# Side-chain replacements in a minibinder against a putative thioesterase

The binder covers a mixed surface of helices and strands on a putative thioesterase from Actinomycetes. Nonpolar side chains lie among charged ones across this surface, which includes the target's C-terminal helix. The binder is a 94-residue minibinder with four helices.

Target sequence: MNDLTGLQAQRDFDVTDADTAAALGSGTVGVLGTPRLLAWLEAATVSALDGRLGDGETSVGTRVDLKHRKPSAVGSTVRCAAEVTGHDGRKLEFRATAHADDGTLLAEAAIHRAIVDESAFA

Starting binder sequence: HEEEEEEEEEIEALEKFAKENPEEVARAKEYFEQYKAVYQKMKAEGDSEGFEELQELYQKMQEAMEELNRKWEEEGGPATVVAFFSLMIARLES

This is the structural model for those sequences.
């Protein structure tokens, strides 16, 4: 049995006009939209598992508890980090965070993913 | 008989649901790919001409994924709204 606890990854993302709350239709504000930030945090959880799942396996998110604490302007970079904090059967728990370049905490999340048969979603 | 973990049963139900609804899964993937294409083009080329199209396609993608999640909920699966969005959204930057 391969215990995945402790696997981690970091992904950096640039905020563009395509990533704003306005671009997502959730307002007129030109800052990073919360749904996009969640997508970036989810991408970090996927990156943490890269090459570590079995043949024919993938993962899907099943639960998110996100606290989006500070805005990010277009032109800034957001560093997303994720770490597996628990592994039970096919269920994985992650802690994920987003930071600005200067180290300011922008967001934090608890994310659950399930390891699933990839063919079910092909 | 042995008790199965409730979480493992939920995962098996999700897999079965996806396999039993291949046309709905394919439609959600097709809308996601349309959205992804516009998103990636806008990120690569700049964003002024594509902004309204991106908003419209995001809404269409959301509608397709919410329809799939609604069907899952009708069949007794309350945990899946995040599952389909998360799978597709995590691939946005790949």
């Amino acid at each position: 049995m391969n215990d995945l606890t402790g696997l981690q990854a970091q992904r950096d993302f640039d905020v563009t006009d395509a990533d704003t709350a306005a671009a997502l239709g959730s307002g007129t504000v030109g800052v990073l939209g919360t749904p996009r930030l969640l997508a970036w945090l989810e991408a970090a959880t996927v990156s943490a598992l890269d090459g570590r799942l079995g043949d024919g396996e993938t993962s899907v998110g099943t639960r998110v508890d996100l606290k989006h604490r500070k805005p990010s302007a277009v032109g800034s970079t957001v560093r997303c980090a994720a770490e597996v904090t628990g592994h039970d059967g096919r269920k994985l728990e992650f802690r994920a965070t987003a930071h600005a370049d200067d180290g300011t905490l922008l967001a934090e999340a608890a994310i659950h993913r399930a390891i699933v048969d990839e063919s079910a979603f092909a | 008989h042995e008790e199965e973990e409730e979480e493992e049963e939920e995962i098996e139900a999700l897999e079965k649901f996806a396999k039993e609804n291949p046309e709905e899964v394919a439609r959600a993937k097709e809308y996601f790919e349309q959205y992804k294409a516009v998103y990636q083009k806008m990120k690569a080329e700049g964003d002024s001409e594509g902004f309204e199209e991106l908003q419209e396609l995001y809404q269409k993608m959301q509608e397709a994924m919410e329809e799939l999640n609604r069907k899952w909920e009708e069949e007794g699966g309350p945990a899946t709204v995040v599952a389909f969005f998360s799978l597709m959204i995590a691939r946005l930057e790949s």

All structures here are modeled, so every effect on binding is a prediction and not a measurement. Each variant is built on and compared with the running best, initially the starting binder. Replacements always refer to binder residues.

## K29D and D47S

Binder K29, in helix 2, grazes target F121 and A122, while loop residue D47 has no lasting contact. The calculation disfavors the pair, and it is dropped. The variant has no reliable placement on the target, a result that these sparse contacts do not explain.

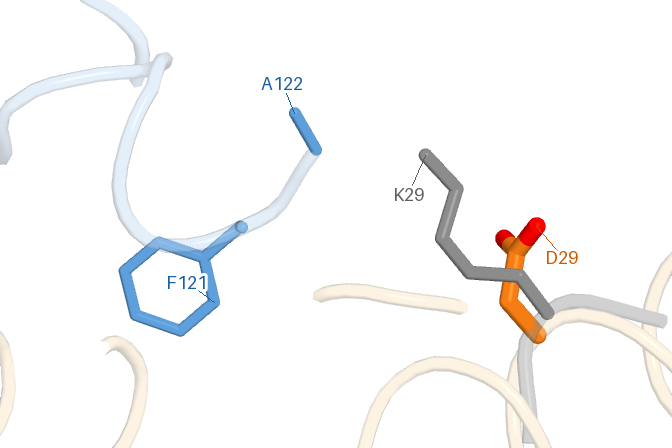
K29D near target F121 and A122, with the old side chain gray, the new one orange and target residues blue. In every panel, a dashed line is a polar contact in that particular model; the text goes by what most predictions agree on, which may be fewer bonds.

## K43R and E93A

Binder K43, in helix 2, forms a salt bridge with target D19, hydrogen-bonds to the D14 backbone and touches T16. Near the binder's C-terminus, E93 touches target F13 and hydrogen-bonds to W40, but lies near the like-charged D19.

This variant is predicted to bind more weakly and is not kept. Its binding mode is uncertain. Alanine cannot make the W40 bond, and arginine may fit the lysine site poorly, but either replacement could be responsible.

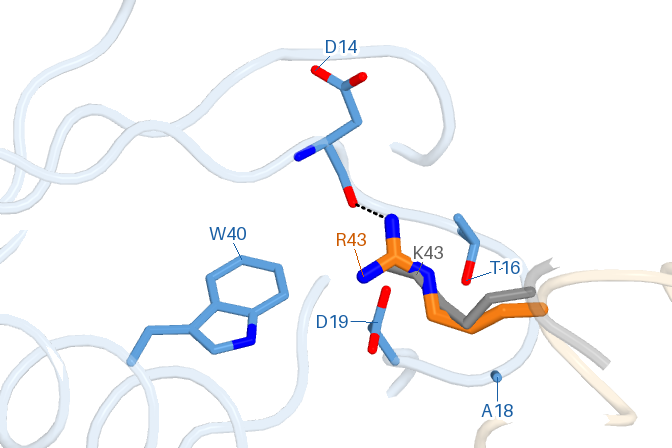
K43R with target D14, T16 and D19.

## E15V

Binder E15, in helix 1, forms a salt bridge with target R90, hydrogen-bonds to the D117 backbone and lies against V116 and A120. Valine is expected to reduce affinity sharply, so glutamate stays. No dependable complex emerges, probably because a short nonpolar side chain can supply neither polar interaction.

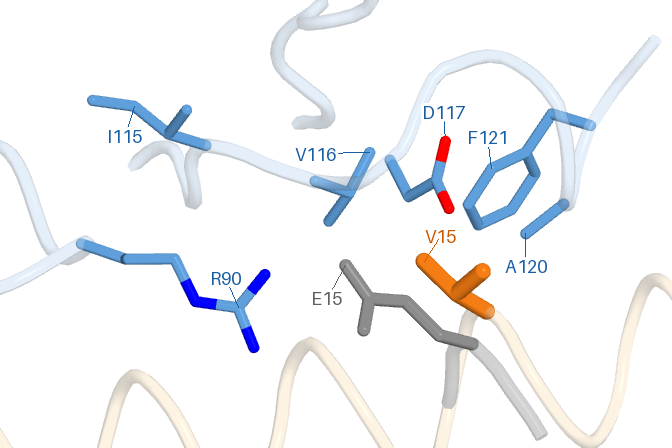
E15V, overlaid on the earlier pose, with target R90, V116, D117 and A120.

## Q55K

Binder Q55, in helix 3, hydrogen-bonds to the backbone of target A22 and touches A23. Lysine is favored by the calculation, and this variant becomes the running best. K55 keeps the A23 contact but loses the hydrogen bond, so direct contacts do not explain the gain. A positive charge may suit the acidic surroundings.

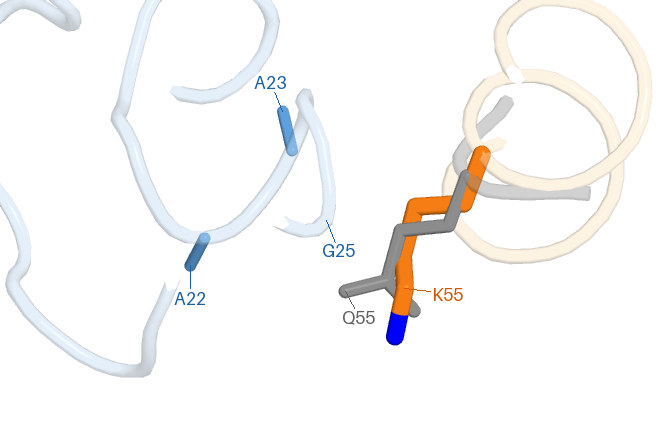
Q55K beside target A22 and A23.

## Y58F and E93F

Binder Y58, in helix 3, rests on target L24, and E93 contacts target F13 and W40. Weaker binding is predicted with the two phenylalanines, and neither is retained.

F58 still meets L24. F93 touches target F13, R36, A39 and W40, and its backbone hydrogen-bonds to R11. However, the W40 hydrogen bond disappears, as does the contact of binder L92 with R36. The added nonpolar contact may not repay those losses, though the missing tyrosine hydroxyl could also matter.

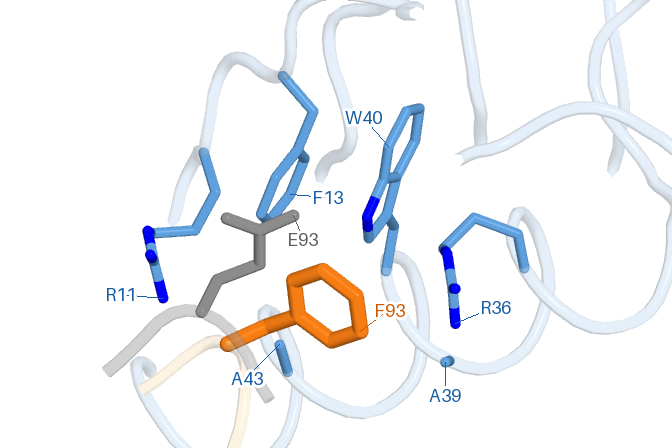
E93F among target R11, F13, R36, A39 and W40.

## Y35S and A90R

Binder Y35, in helix 2, hydrogen-bonds to target R36, and A90, in helix 4, sits against target E42. The calculation strongly disfavors this variant, leaving the running best unchanged. The complex cannot be modeled with confidence. Serine is probably too short to reach R36, and arginine may crowd the site despite a charge that complements E42.

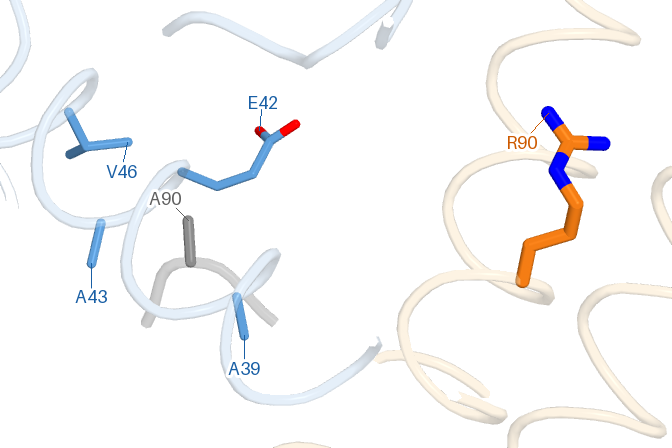
A90R, overlaid on the earlier pose, with target A39, E42, A43 and V46.

## E15Y, K19Y and Y58W

Binder E15 and K19, both in helix 1, form salt bridges with target R90 and D117 respectively, and both touch A120. Binder Y58 contacts target L24. The trio is expected to reduce affinity greatly and is discarded. No clear binding mode remains. Removing two salt bridges while enlarging three side chains is a plausible cause, although the individual effects are unresolved.

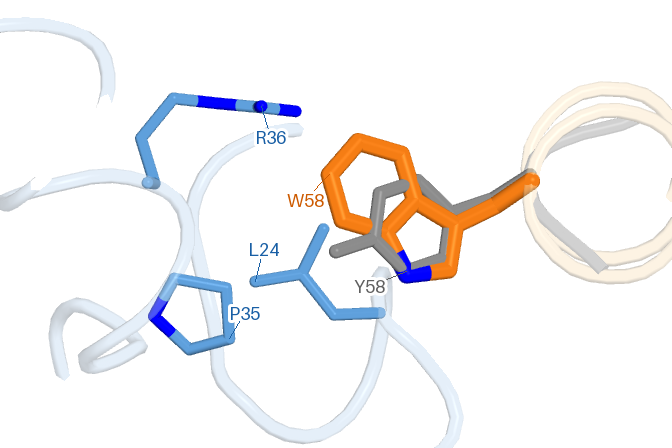
Y58W, overlaid on the earlier pose, near target L24, P35 and R36.

## E12Q and E15A

In helix 1, binder E12 only brushes target R90, whereas E15 pairs with it and bonds to the D117 backbone. This variant is predicted to bind much more weakly and is set aside. Its position on the target is undefined. Both replacements remove negative charge near R90, and given the valine result, losing E15 may be enough to explain the outcome.

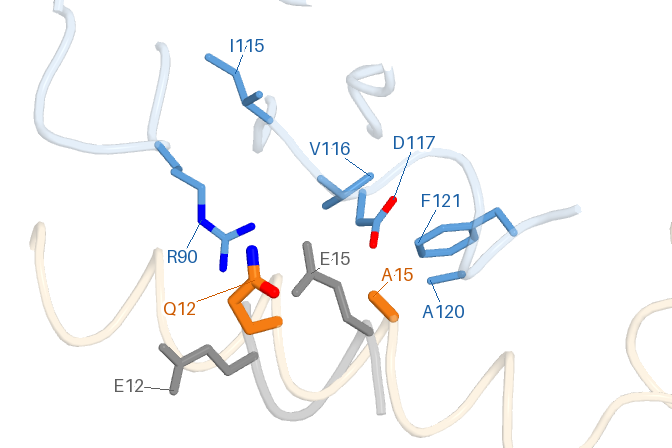
E15A and E12Q, overlaid on the earlier pose, near target R90, V116 and D117.

## K55Q and V82Q

Binder K55 touches target A23, while V82, in helix 4, has no persistent contact in the running best. A large loss of affinity is predicted, so both residues stay as they are. Q55 regains its bond to the target A22 backbone, and Q82 skims G61 and V64. Undoing Q55K probably contributes, but the contacts do not account for so large a loss.

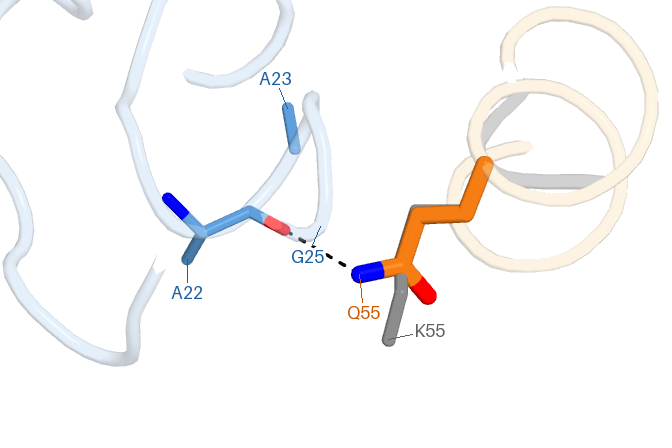
K55Q beside target A22 and A23.

## A90T and E93D

Binder A90 touches target E42, and E93 contacts target F13 and W40 while lying near D19. Together the replacements are expected to enhance affinity, and both enter the running best.

T90 reaches target A43 and V46 as well as E42, suggesting that a modestly larger side chain fills spare room. D93 keeps the F13 contact and W40 bond but no longer lies close to D19, which may ease repulsion. Either or both could produce the gain.

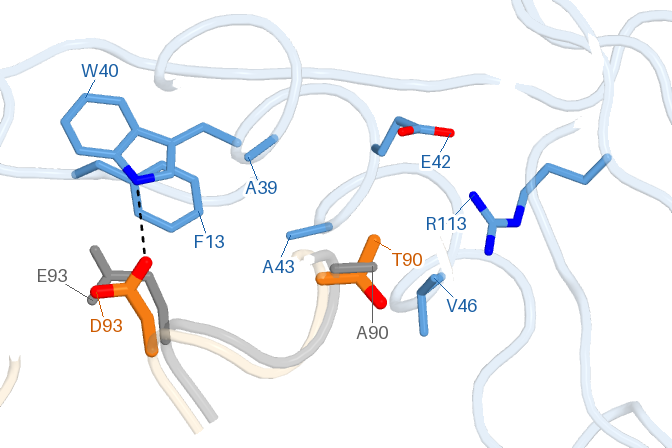
A90T and E93D with target F13, W40, E42, A43 and V46.

## I11Y, Y58K and A83M

Binder I11, in helix 1, lies against target R90 and A114, and Y58 against L24. Binder A83, in helix 4, touches target V60 and shares a backbone hydrogen bond with G61.

The combination is heavily disfavored by the calculation and is not adopted. The model finds no convincing arrangement for the complex. Larger side chains at 11 and 83 may hold the binder off the target's strands, and lysine may cover L24 less well than a ring.

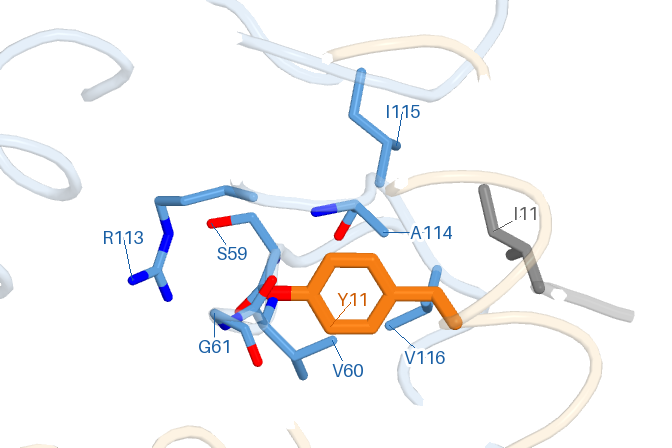
I11Y, overlaid on the earlier pose, near target V60, G61, R113 and A114.

## V82R

Binder V82 now touches target G61. Arginine leaves predicted affinity about the same, and valine is retained. R82 forms a salt bridge with target E42, but the G61 contact goes, along with one between binder K29 and target A122. These changes may cancel, and an exposed salt bridge often gains little over contact with water.

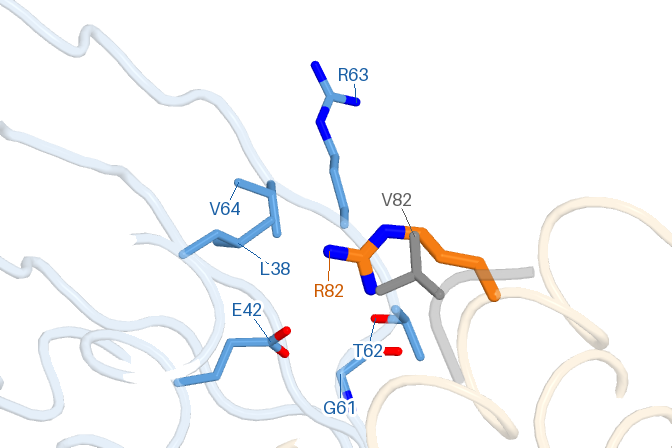
V82R near target E42, G61 and V64.

## E12D and K19R

Binder E12 makes marginal contact with target R90, and K19 pairs with target D117 and touches A120. The variant is predicted to bind more tightly and becomes the running best.

D12 forms a salt bridge with R90, and R19 preserves both of lysine's interactions, although binder K29 loses contact with target A122. Both charges are conserved, so better geometry is a likely reason, with the new bridge a candidate but not an isolated cause.

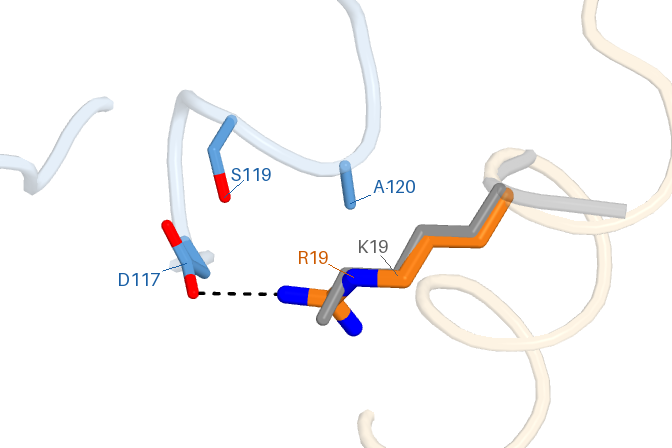
K19R with target D117, S119 and A120.

## K29N

Binder K29 lies at the fringe of target F121 and A122. The calculation is essentially indifferent to asparagine, so lysine remains. N29 hydrogen-bonds to the F121 backbone, but a bond at this edge may merely substitute for one to water.

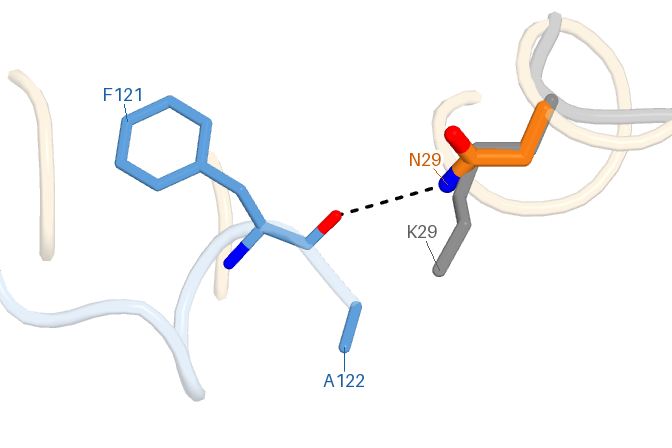
K29N near target F121 and A122.

## R19E

Binder R19 forms a salt bridge with target D117 and touches A120. Glutamate is expected to reduce affinity and is not carried forward. E19 keeps the A120 contact but loses the bridge, which suggests that this site prefers a positive charge. A new salt bridge between binder E10 and target K91 apparently does not compensate.

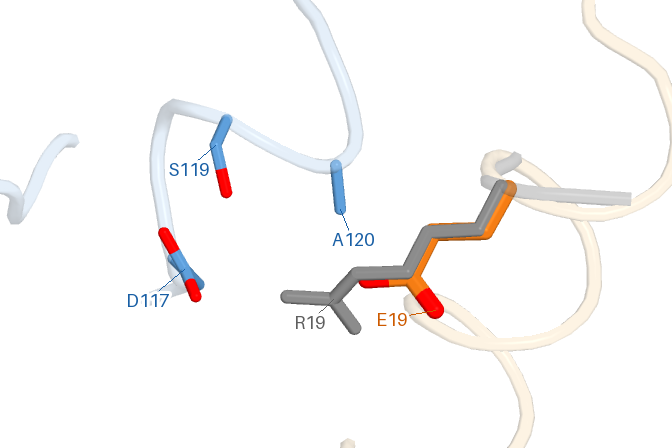
R19E with target D117, S119 and A120.

## L14I, E74A and F84L

Binder L14, in helix 1, and F84, in helix 4, both contact target F121. Loop residue E74 makes no consistent contact. The calculation favors this variant, and all three replacements join the running best.

I14 and L84 still meet F121, and A74 stays out of the interface. The unchanged partners leave the gain unexplained, although a better fit around the ring or an effect on the binder's own fold is possible.

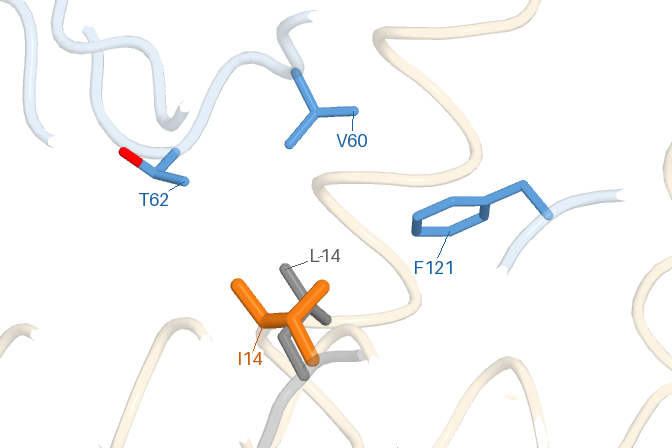
L14I near target V60, T62 and F121.

## L87F

Binder L87, in helix 4, lies against target V60 and F121. With phenylalanine the binder is predicted to bind more weakly, so leucine stays. F87 keeps both partners and adds target T58, but the larger, rigid ring may fit this space less well.

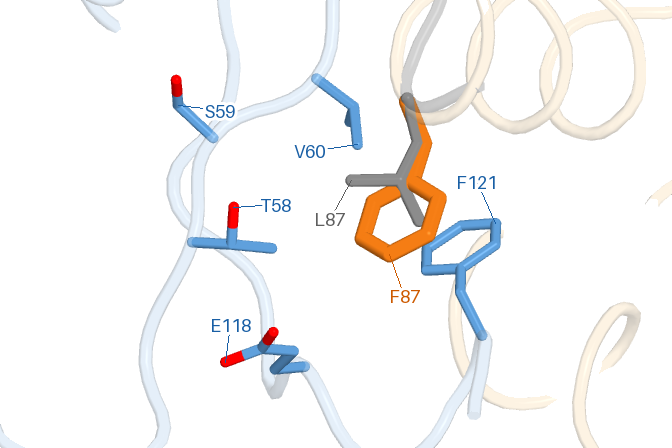
L87F among target T58, V60 and F121.

## The final design

The best design overall carries E12D, L14I, K19R, Q55K, E74A, F84L, A90T and E93D. It has a confidently modeled interface and is predicted to bind far more tightly than the starting binder.

Final binder sequence: HEEEEEEEEEIDAIEKFARENPEEVARAKEYFEQYKAVYQKMKAEGDSEGFEELKELYQKMQEAMEELNRKWEAEGGPATVVALFSLMITRLDS

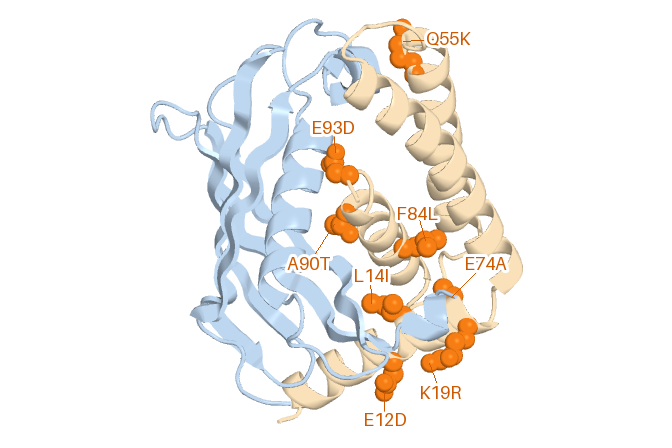
The final complex, with the target pale blue, the binder pale orange and side chains that differ from the start as orange spheres.

## What the predictions favor on this target

The predictions favor complementary charges along binder helix 1: acids at 12 and 15 facing target R90, and a base at 19 facing D117. E15 has the strongest support, since every variant lacking it fares far worse. They also favor aliphatic side chains at binder 14, 84 and 87 around target F121, with leucine preferred to phenylalanine at 87.

Elsewhere, lysine is preferred to glutamine at binder 55. Threonine at 90, against target E42, A43 and V46, is favored together with aspartate at 93, bonded to W40. Binder I11, Y35, K43, Y58 and A83 are reasonable to preserve, although they are changed only in combinations.

The calculations argue against removing the acid at 15, reversing the charge at 19 and, less certainly, adding bulk at 11, 83 or 93, or a long side chain at 90. Extra contacts alone are a poor guide, as new polar interactions at 29 and 82 leave predicted affinity about the same.